The target is a bacterial peptidylprolyl isomerase.

Target sequence: MRASHILLEHKMKWPPSKQRHHRSQDDAERTMLEVRSRIVDGESFSDLAQTYSDCSSRSDGGDLGRFSHGQMVRKFSDAAFALEVGELSNLVHTEFGVHLILRTE

Starting binder sequence: QIYKENIVIPLKDGEFILIEAYVKSKKLLKRVKAYKEELRRKHEKGEISGDASLMMMYAFLQDNGVEFEAYDKEEGIKRLNQ

The two are predicted to dock like this:
């Protein structure tokens, strides 16, 4: 499959050796719920990834490329492979932070 | 014996994450090195992003019971110069 994501890091994220954001996990969740609502209401996932995502893929609209089931961390992989093409996930929590996932292929 | 393997995961704009993996056998070390090269090649070809490469390496090390630490570019440079 191919998917894009938006990631919001928080102070409980891995790796713990560097904190780039001081936001709590609760604040990351609240922000991501707002972002999700805006996408459902018609705003571009790619534009919002460029604005909000803490990952370097933000400049490519959050595009991760292609991956097989089990290549990503379990929570991410399980959520992504439950999506149909074009479907937007609920909030997905991993060691990296809080994700939104859009399946693109 | 414990083998230390340095894994550099390139991100955009010259950023990277250093993973220091602590591998308990030569057999597993060969698998870690092979997967490191596989992900590097896929990223170089544009088949996966740096974010995906990082998440994939994390999952691989965790699934194989490899202990590891990760550092951003600033700390990674210091550790690579040791």
């Amino acid at each position: 499959m191919r998917a894009s994501h938006i990631l919001l890091e928080h102070k409980m994220k891995w790796p713990p050796s560097k904190q780039r954001h001081h936001r709590s996990q609760d604040d990351a969740e609240r922000t991501m719920l707002e972002v999700r609502s805006r996408i459902v209401d018609g705003e571009s996932f790619s534009d919002l990834a460029q604005t909000y995502s803490d990952c370097s893929s933000r400049s490519d609209g959050g595009d991760l490329g292609r991956f097989s089931h089990g290549q990503m961390v379990r929570k991410f992989s399980d959520a992504a492979f439950a999506l149909e093409v074009g479907e937007l996930s609920n909030l997905v929590h991993t060691e990296f932070g809080v994700h939104l996932i859009l399946r693109t292929e | 014996q414990i083998y230390k393997e340095n894994i550099v995961i390139p991100l955009k704009d010259g950023e990277f994450i250093l993973i220091e993996a602590y591998v308990k056998s030569k057999k597993l070390l060969k698998r870690v090195k092979a997967y490191k090269e596989e992900l590097r090649r896929k990223h170089e070809k544009g088949e996966i992003s740096g974010d995906a490469s990082l998440m994939m390496m994390y999952a691989f090390l965790q699934d194989n019971g490899v202990e590891f630490e990760a550092y951003d570019k600033e700390e990674g440079i210091k550790r690579l110069n040791q």

All structures and effects described here are computed, not measured by experiment.

Following Lys12Leu + Tyr58His + Asp72Arg, the target is predicted to be bound better than by the starting binder. On the binder's first strand, Leu12 still rests on target Ser56 but gives up lysine's salt bridge to Asp60. His58, in the second helix, keeps tyrosine's contacts with target Trp14, Val73, Glu95 and Phe96. In a loop, Arg72 trades contact with target Lys18 for a salt bridge to Glu9, though it lies near the like-charged Lys13 and Arg20. No single replacement can take the credit. All three are kept, and this design becomes the current lead.

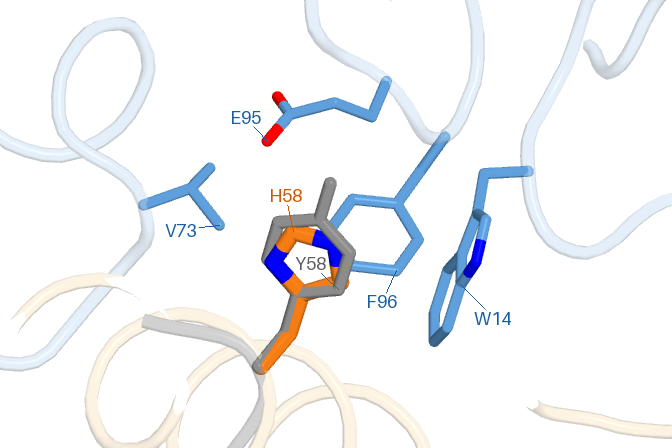
Tyr58His beside target Trp14, Val73, Glu95 and Phe96, with the old side chain gray, the new one orange and target residues blue. Each close-up shows one of several predicted models, with close polar atoms joined by dashes; the text counts only contacts that most of the models share.

The Ile17Phe + Glu47Leu + Met56His variant is predicted to engage the target far less strongly than the current lead. No reliable bound structure emerges. Binder Ile17 and Glu47 only graze the target, whereas Met56, in the second helix, lies against target Phe67, Gln71 and Met72. A rigid, polar histidine may suit that largely nonpolar patch poorly.

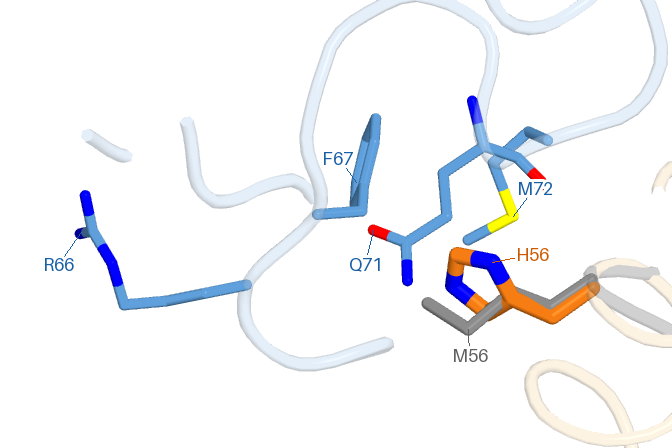
Met56His, overlaid on the earlier pose, near target Phe67, Gln71 and Met72.

In silico, Tyr35His + Ala52Phe + Ala59Leu should sharply lower affinity, and the model cannot place this binder with confidence. In the current lead, binder Tyr35 hydrogen-bonds to target Gln71, Ala52 sits against Leu64, and Ala59 against Met72 and Val73. Alanines on a helix face allow a close approach, so larger side chains may simply not fit.

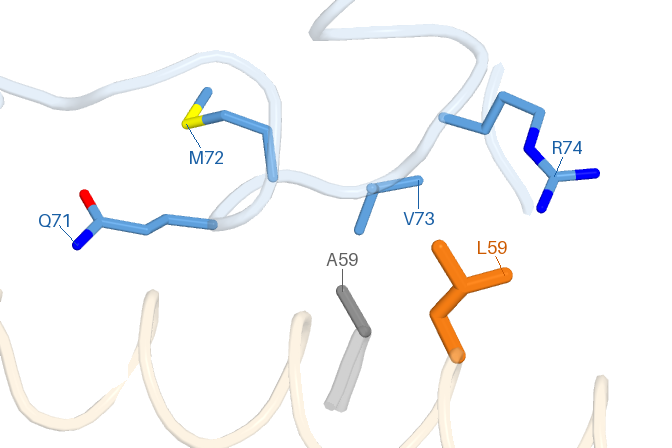
Ala59Leu near target Gln71, Met72, Val73 and Arg74.

Following Glu15Asp + Met55Ile + Ala70Leu, predicted binding is much worse than for the current lead. Binder Met55 reaches from the second helix to target His5, Leu64, Met72, Phe76 and Phe96. The shorter, branched isoleucine keeps only Met72 and Phe96 and adds Val73, probably leaving the pocket underfilled. Binder Asp15 also loses glutamate's salt bridge to target Arg20, and Leu70 loses alanine's packing against Trp14 and Pro15.

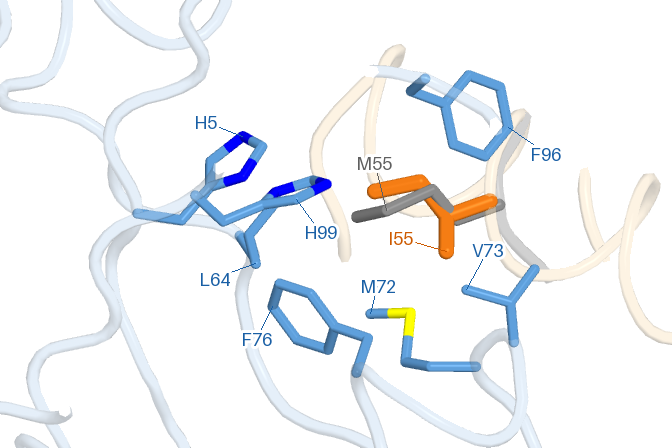
Met55Ile among target His5, Leu64, Met72, Phe76 and Phe96.

The Leu11Gln + Ala70Asp variant is predicted to engage the target more strongly than the current lead. Where binder Leu11 only brushes target Ser56, glutamine packs against it and forms a hydrogen bond. On the third strand, Asp70 gives up target Pro15, stays against Trp14 and forms a salt bridge with Lys13. Both replacements thus supply a polar partner for a polar target residue. Elsewhere, binder Ile17 and Arg72 settle against target Trp14 as Leu54 and His58 leave it, and His58 hydrogen-bonds to Glu95. This design becomes the current lead.

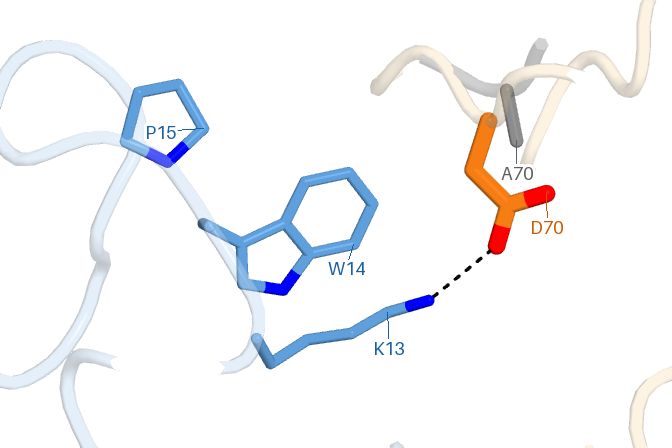
Ala70Asp beside target Lys13, Trp14 and Pro15.

In silico, Gln11Lys + Leu12Lys + Asp70Ala should lower affinity relative to the current lead. Binder Lys11 leaves target Ser56 for Glu9 and the backbone of Asp54, while Lys12 loses leucine's packing against Ser56 and Ser59. Ala70 regains target Pro15 but cannot pair with Lys13. The new contacts apparently do not repay these losses.

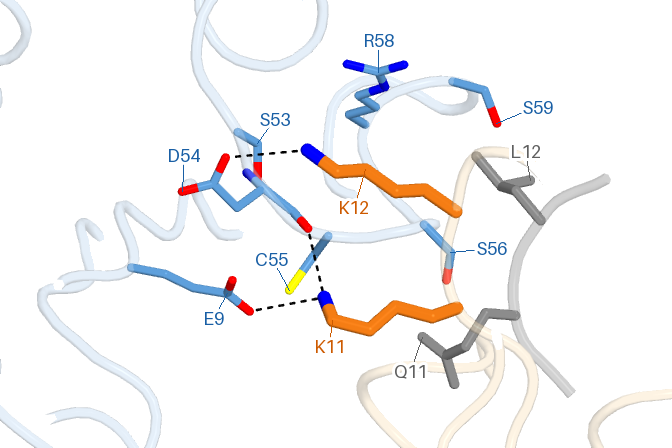
Gln11Lys and Leu12Lys near target Glu9, Asp54, Ser56 and Ser59.

Following Lys42Asn + Glu75Met, the target is expected to be bound less well than by the current lead. Binder Lys42, in the first helix, and Glu75, in the third, only skim target Gln71 and Lys18, and their replacements make no lasting contact. The effect may be indirect, since binder Gln11 loses its hydrogen bond to target Ser56 and Asp70 leaves Trp14.

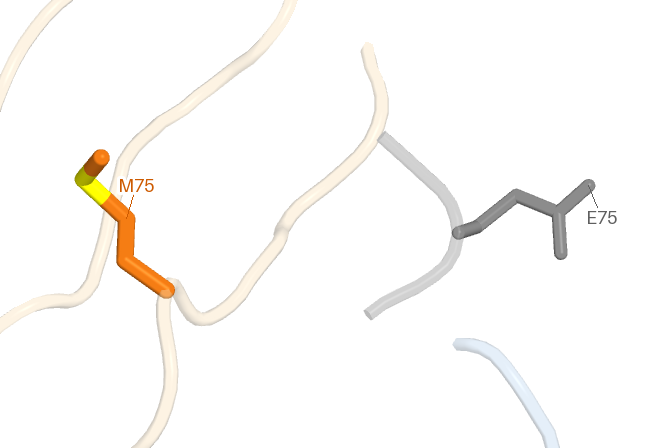
Glu75Met, with the old binder overlaid on the new pose and no target residue near enough to draw.

The Leu12Tyr + Gln62Thr + Asp70Phe variant is modelled as engaging the target less strongly than the current lead. Binder Tyr12 keeps target Ser56 but not Ser59. Thr62, in the second helix, seems too short for glutamine's hydrogen bond to target Glu95. Phe70 lies against target Trp14 but has no charge to offer Lys13, so two polar links disappear together.

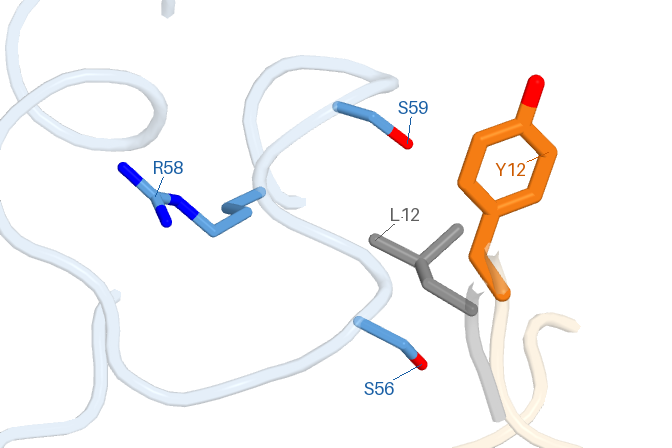
Leu12Tyr near target Ser56, Arg58 and Ser59.

In silico, Ile48Ala + Arg72Lys should greatly reduce affinity. Binder Lys72 retains the salt bridge to target Glu9 and contact with Trp14, but shifts from Lys18 and Arg20 toward Met12 and Lys13. Binder Ile48 hardly touches the target, yet in this variant its loop neighbor Ser49 loses a backbone hydrogen bond to target Leu64. Isoleucine may help hold that loop in shape.

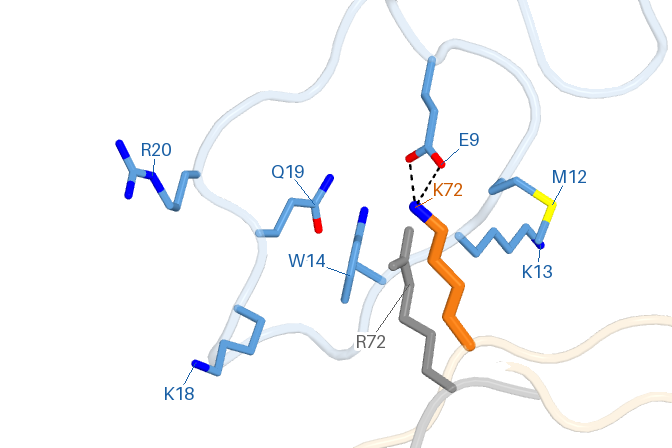
Arg72Lys among target Glu9, Met12, Lys13, Trp14, Lys18 and Arg20.

Following Leu12Phe + Arg72Ile, predicted binding is worse than for the current lead. Binder Phe12 touches target Cys55, Ser56 and Arg58 but loses Ser59, and neighboring Gln11 comes away from Ser56, perhaps crowded by the ring. Ile72 keeps only target Trp14, and the salt bridges to target Glu9 and Lys13 both vanish.

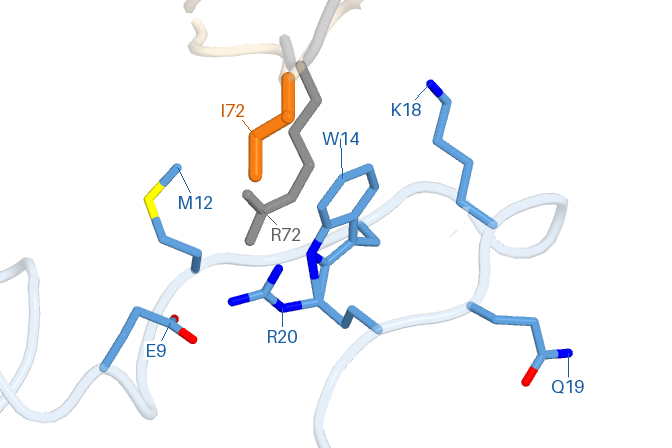
Arg72Ile near target Glu9, Trp14, Lys18 and Arg20.

The Asp51Lys + Gln62Tyr variant is predicted to engage the target far more weakly than the current lead, with no dependable bound arrangement. Binder Asp51, in the second helix, hydrogen-bonds to target His5, Ser56 and Ser57 and packs against Cys55. A long, positive lysine is unlikely to reproduce the network of a compact carboxylate. Replacing Gln62 also endangers its hydrogen bond to target Glu95.

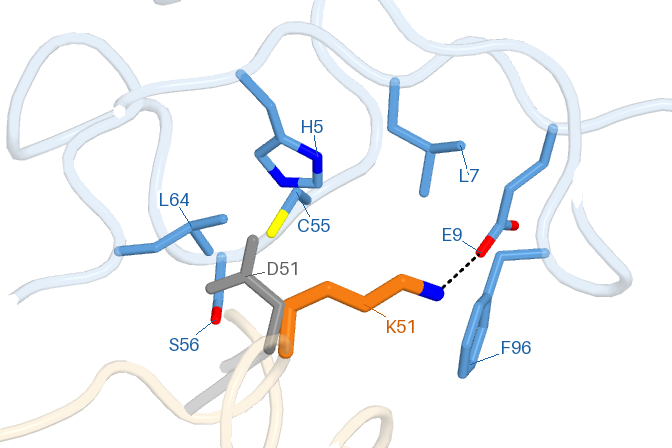
Asp51Lys near target His5, Cys55 and Ser56.

In silico, Phe16Tyr + Arg72Asp should leave affinity about the same, and the current lead stays. Binder position 16 has no stable target contact with either ring. Asp72 gives up all of arginine's contacts, including the salt bridge to target Glu9, but also ends the proximity of like charges at Arg20. This suggests that Arg72 contributes less overall than its many contacts imply.

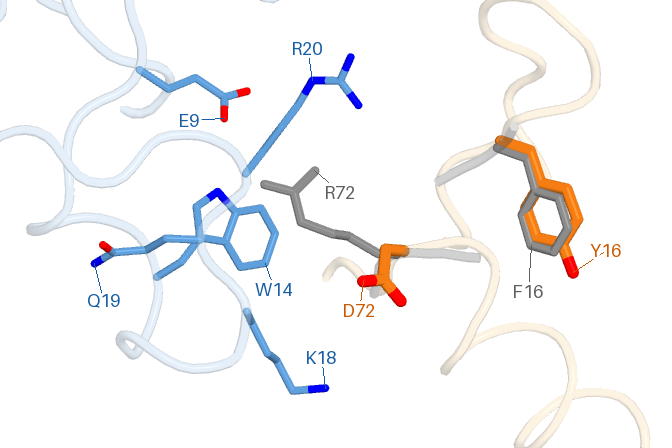
Arg72Asp and Phe16Tyr, shown with target Glu9, Trp14, Lys18 and Arg20.

Following Lys42Thr + Ala59Phe, the target is expected to be bound much worse than by the current lead. Binder Thr42 loses a marginal contact with target Gln71. Phe59 adds target Gly70 and Gln71 to alanine's Met72 and Val73, but binder Met55 loses target Leu64. The ring may prop the helix away from its seat, consistent with the earlier design carrying Leu59.

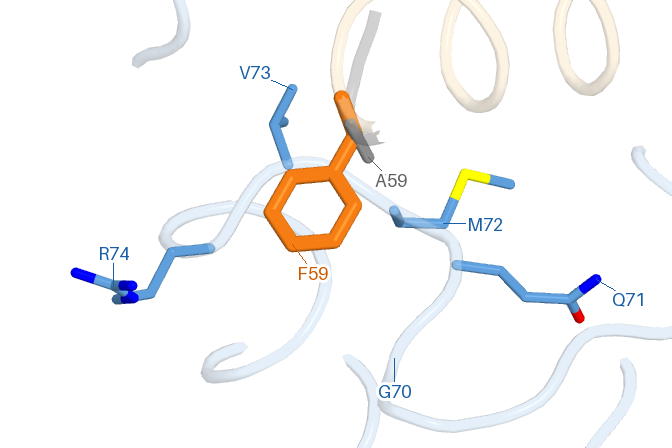
Ala59Phe beside target Gly70, Gln71, Met72 and Val73.

The Tyr35Met + Met56Ile + Glu75Val variant is predicted to engage the target much less strongly than the current lead. Binder positions 35 and 75 lose only glancing contacts. Ile56 keeps target Gln71 and Met72 but no longer reaches Phe67, and binder Gln11 loses its hydrogen bond to target Ser56. Since isoleucine is also nonpolar, methionine's length and flexibility may be what matters here.

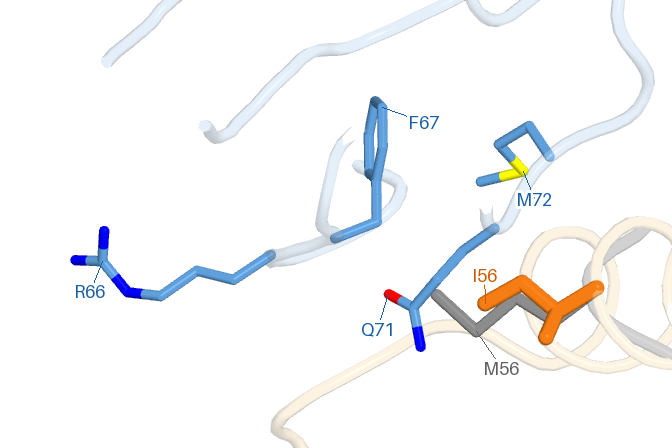
Met56Ile near target Phe67, Gln71 and Met72.

In silico, Gln11Lys + Leu12Lys + Arg72Asp should lower affinity. Binder Lys11 only grazes target Ser56, Lys12 loses Ser59, and Asp72 touches only Lys18. Because Arg72Asp is tolerated alongside Phe16Tyr, the lysines are the likelier cause, perhaps through weaker contact with these target serines.

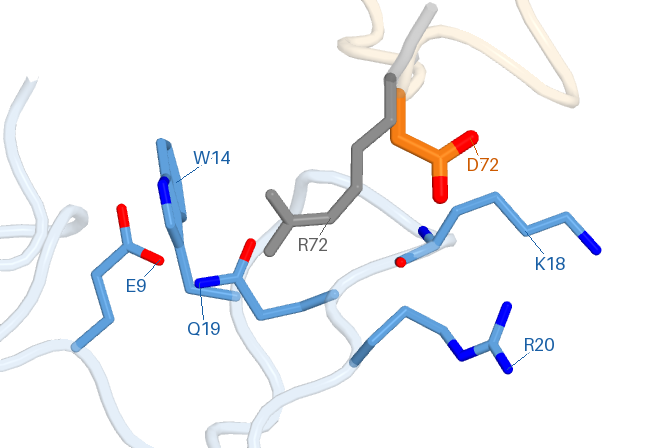
Arg72Asp near target Glu9, Trp14, Lys18 and Arg20.

Following Met55Gly + Glu75Asp, predicted binding falls far below that of the current lead, and no trustworthy complex is obtained. Glycine removes the binder side chain that packs against target Leu64, Met72, Phe76 and Phe96, and it tends to destabilize helices. That probably outweighs shortening binder Glu75, which lies at the fringe of the interface.

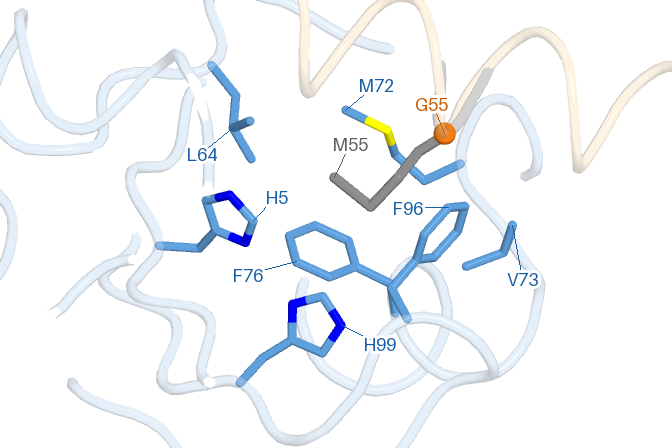
Met55Gly, overlaid on the earlier pose, among target Leu64, Met72, Phe76 and Phe96.

The Gln11Met + Arg72Asp variant is predicted to engage the target less strongly than the current lead. Binder Asp72 touches target Trp14 and forms a salt bridge with Lys18 in place of Glu9. Met11 still packs against target Ser56 but makes no hydrogen bond. With Arg72Asp tolerated in another pairing, this points to the value of glutamine's amide.

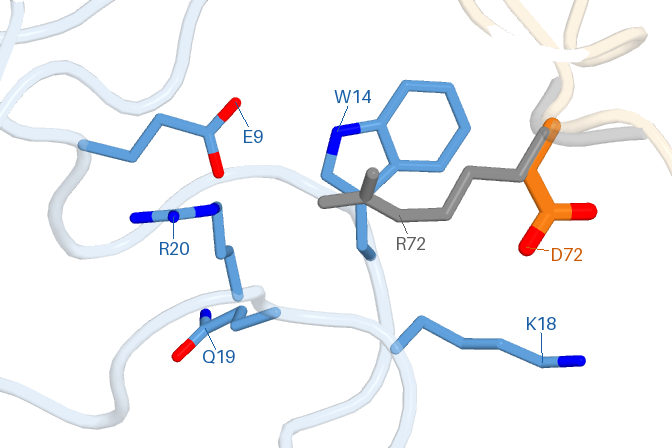
Arg72Asp shown with target Glu9, Trp14, Lys18 and Arg20.

In silico, Ile17Ser + Glu75Lys should lower affinity substantially. On the binder's second strand, Ser17 loses isoleucine's packing against target Trp14. Lys75 makes no lasting contact and reverses a charge near the target's positive Lys13 and Lys18. The whole binder shifts, and its Leu12 leaves target Ser56 and Ser59. Either replacement could be responsible.

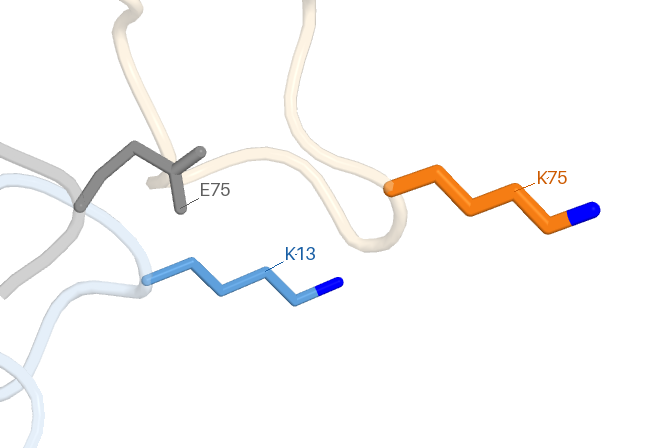
Glu75Lys near target Lys13, with the old binder overlaid on the new pose.

The best design overall carries Leu11Gln + Lys12Leu + Tyr58His + Ala70Asp + Asp72Arg. It has a confidently modelled interface and is predicted to bind better than the starting binder.

Final binder sequence: QIYKENIVIPQLDGEFILIEAYVKSKKLLKRVKAYKEELRRKHEKGEISGDASLMMMHAFLQDNGVEFEDYRKEEGIKRLNQ

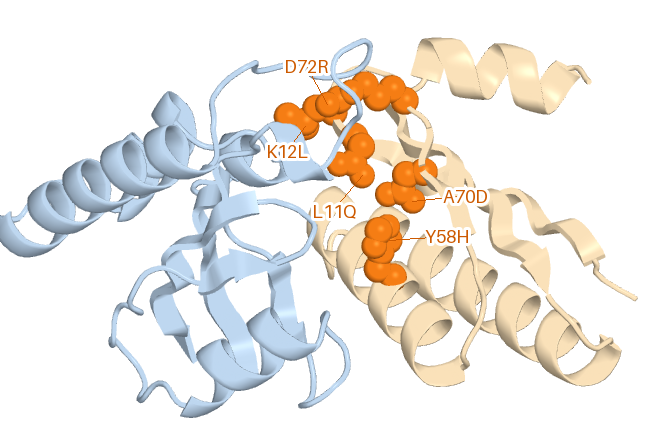
The final complex, with the target pale blue, the binder pale orange and side chains that differ from the start as orange spheres.

Because replacements come in groups, the preferences at single positions remain inferences. The predictions favor an interface centered on the binder's second helix. Asp51 supplies a short hydrogen-bond acceptor for target His5, Ser56 and Ser57. Long, flexible methionines at 55 and 56 cover the nonpolar surface of target Leu64, Phe67, Met72, Phe76 and Phe96, with small alanines at 52 and 59 alongside. Binder His58 and Gln62 donate hydrogen bonds to target Glu95.

Around this core, the predictions favor a polar amide at binder position 11 and leucine at 12 against target Ser56, nonpolar Ile17 against target Trp14, and an acid at 70 for target Lys13. They also favor an intact Ile48 and Ser49 loop beside target Leu64. Binder position 72 is less demanding, as aspartate can stand in for arginine in one pairing. The changes to avoid, by these predictions, are enlarging the two alanines, shortening or branching the methionines, reversing the charge at 51, and putting lysines at 11 and 12 or aromatic rings at 12. Binder Lys42 and Glu75 are also best retained, since every design that alters them fares worse despite their slight contact with the target.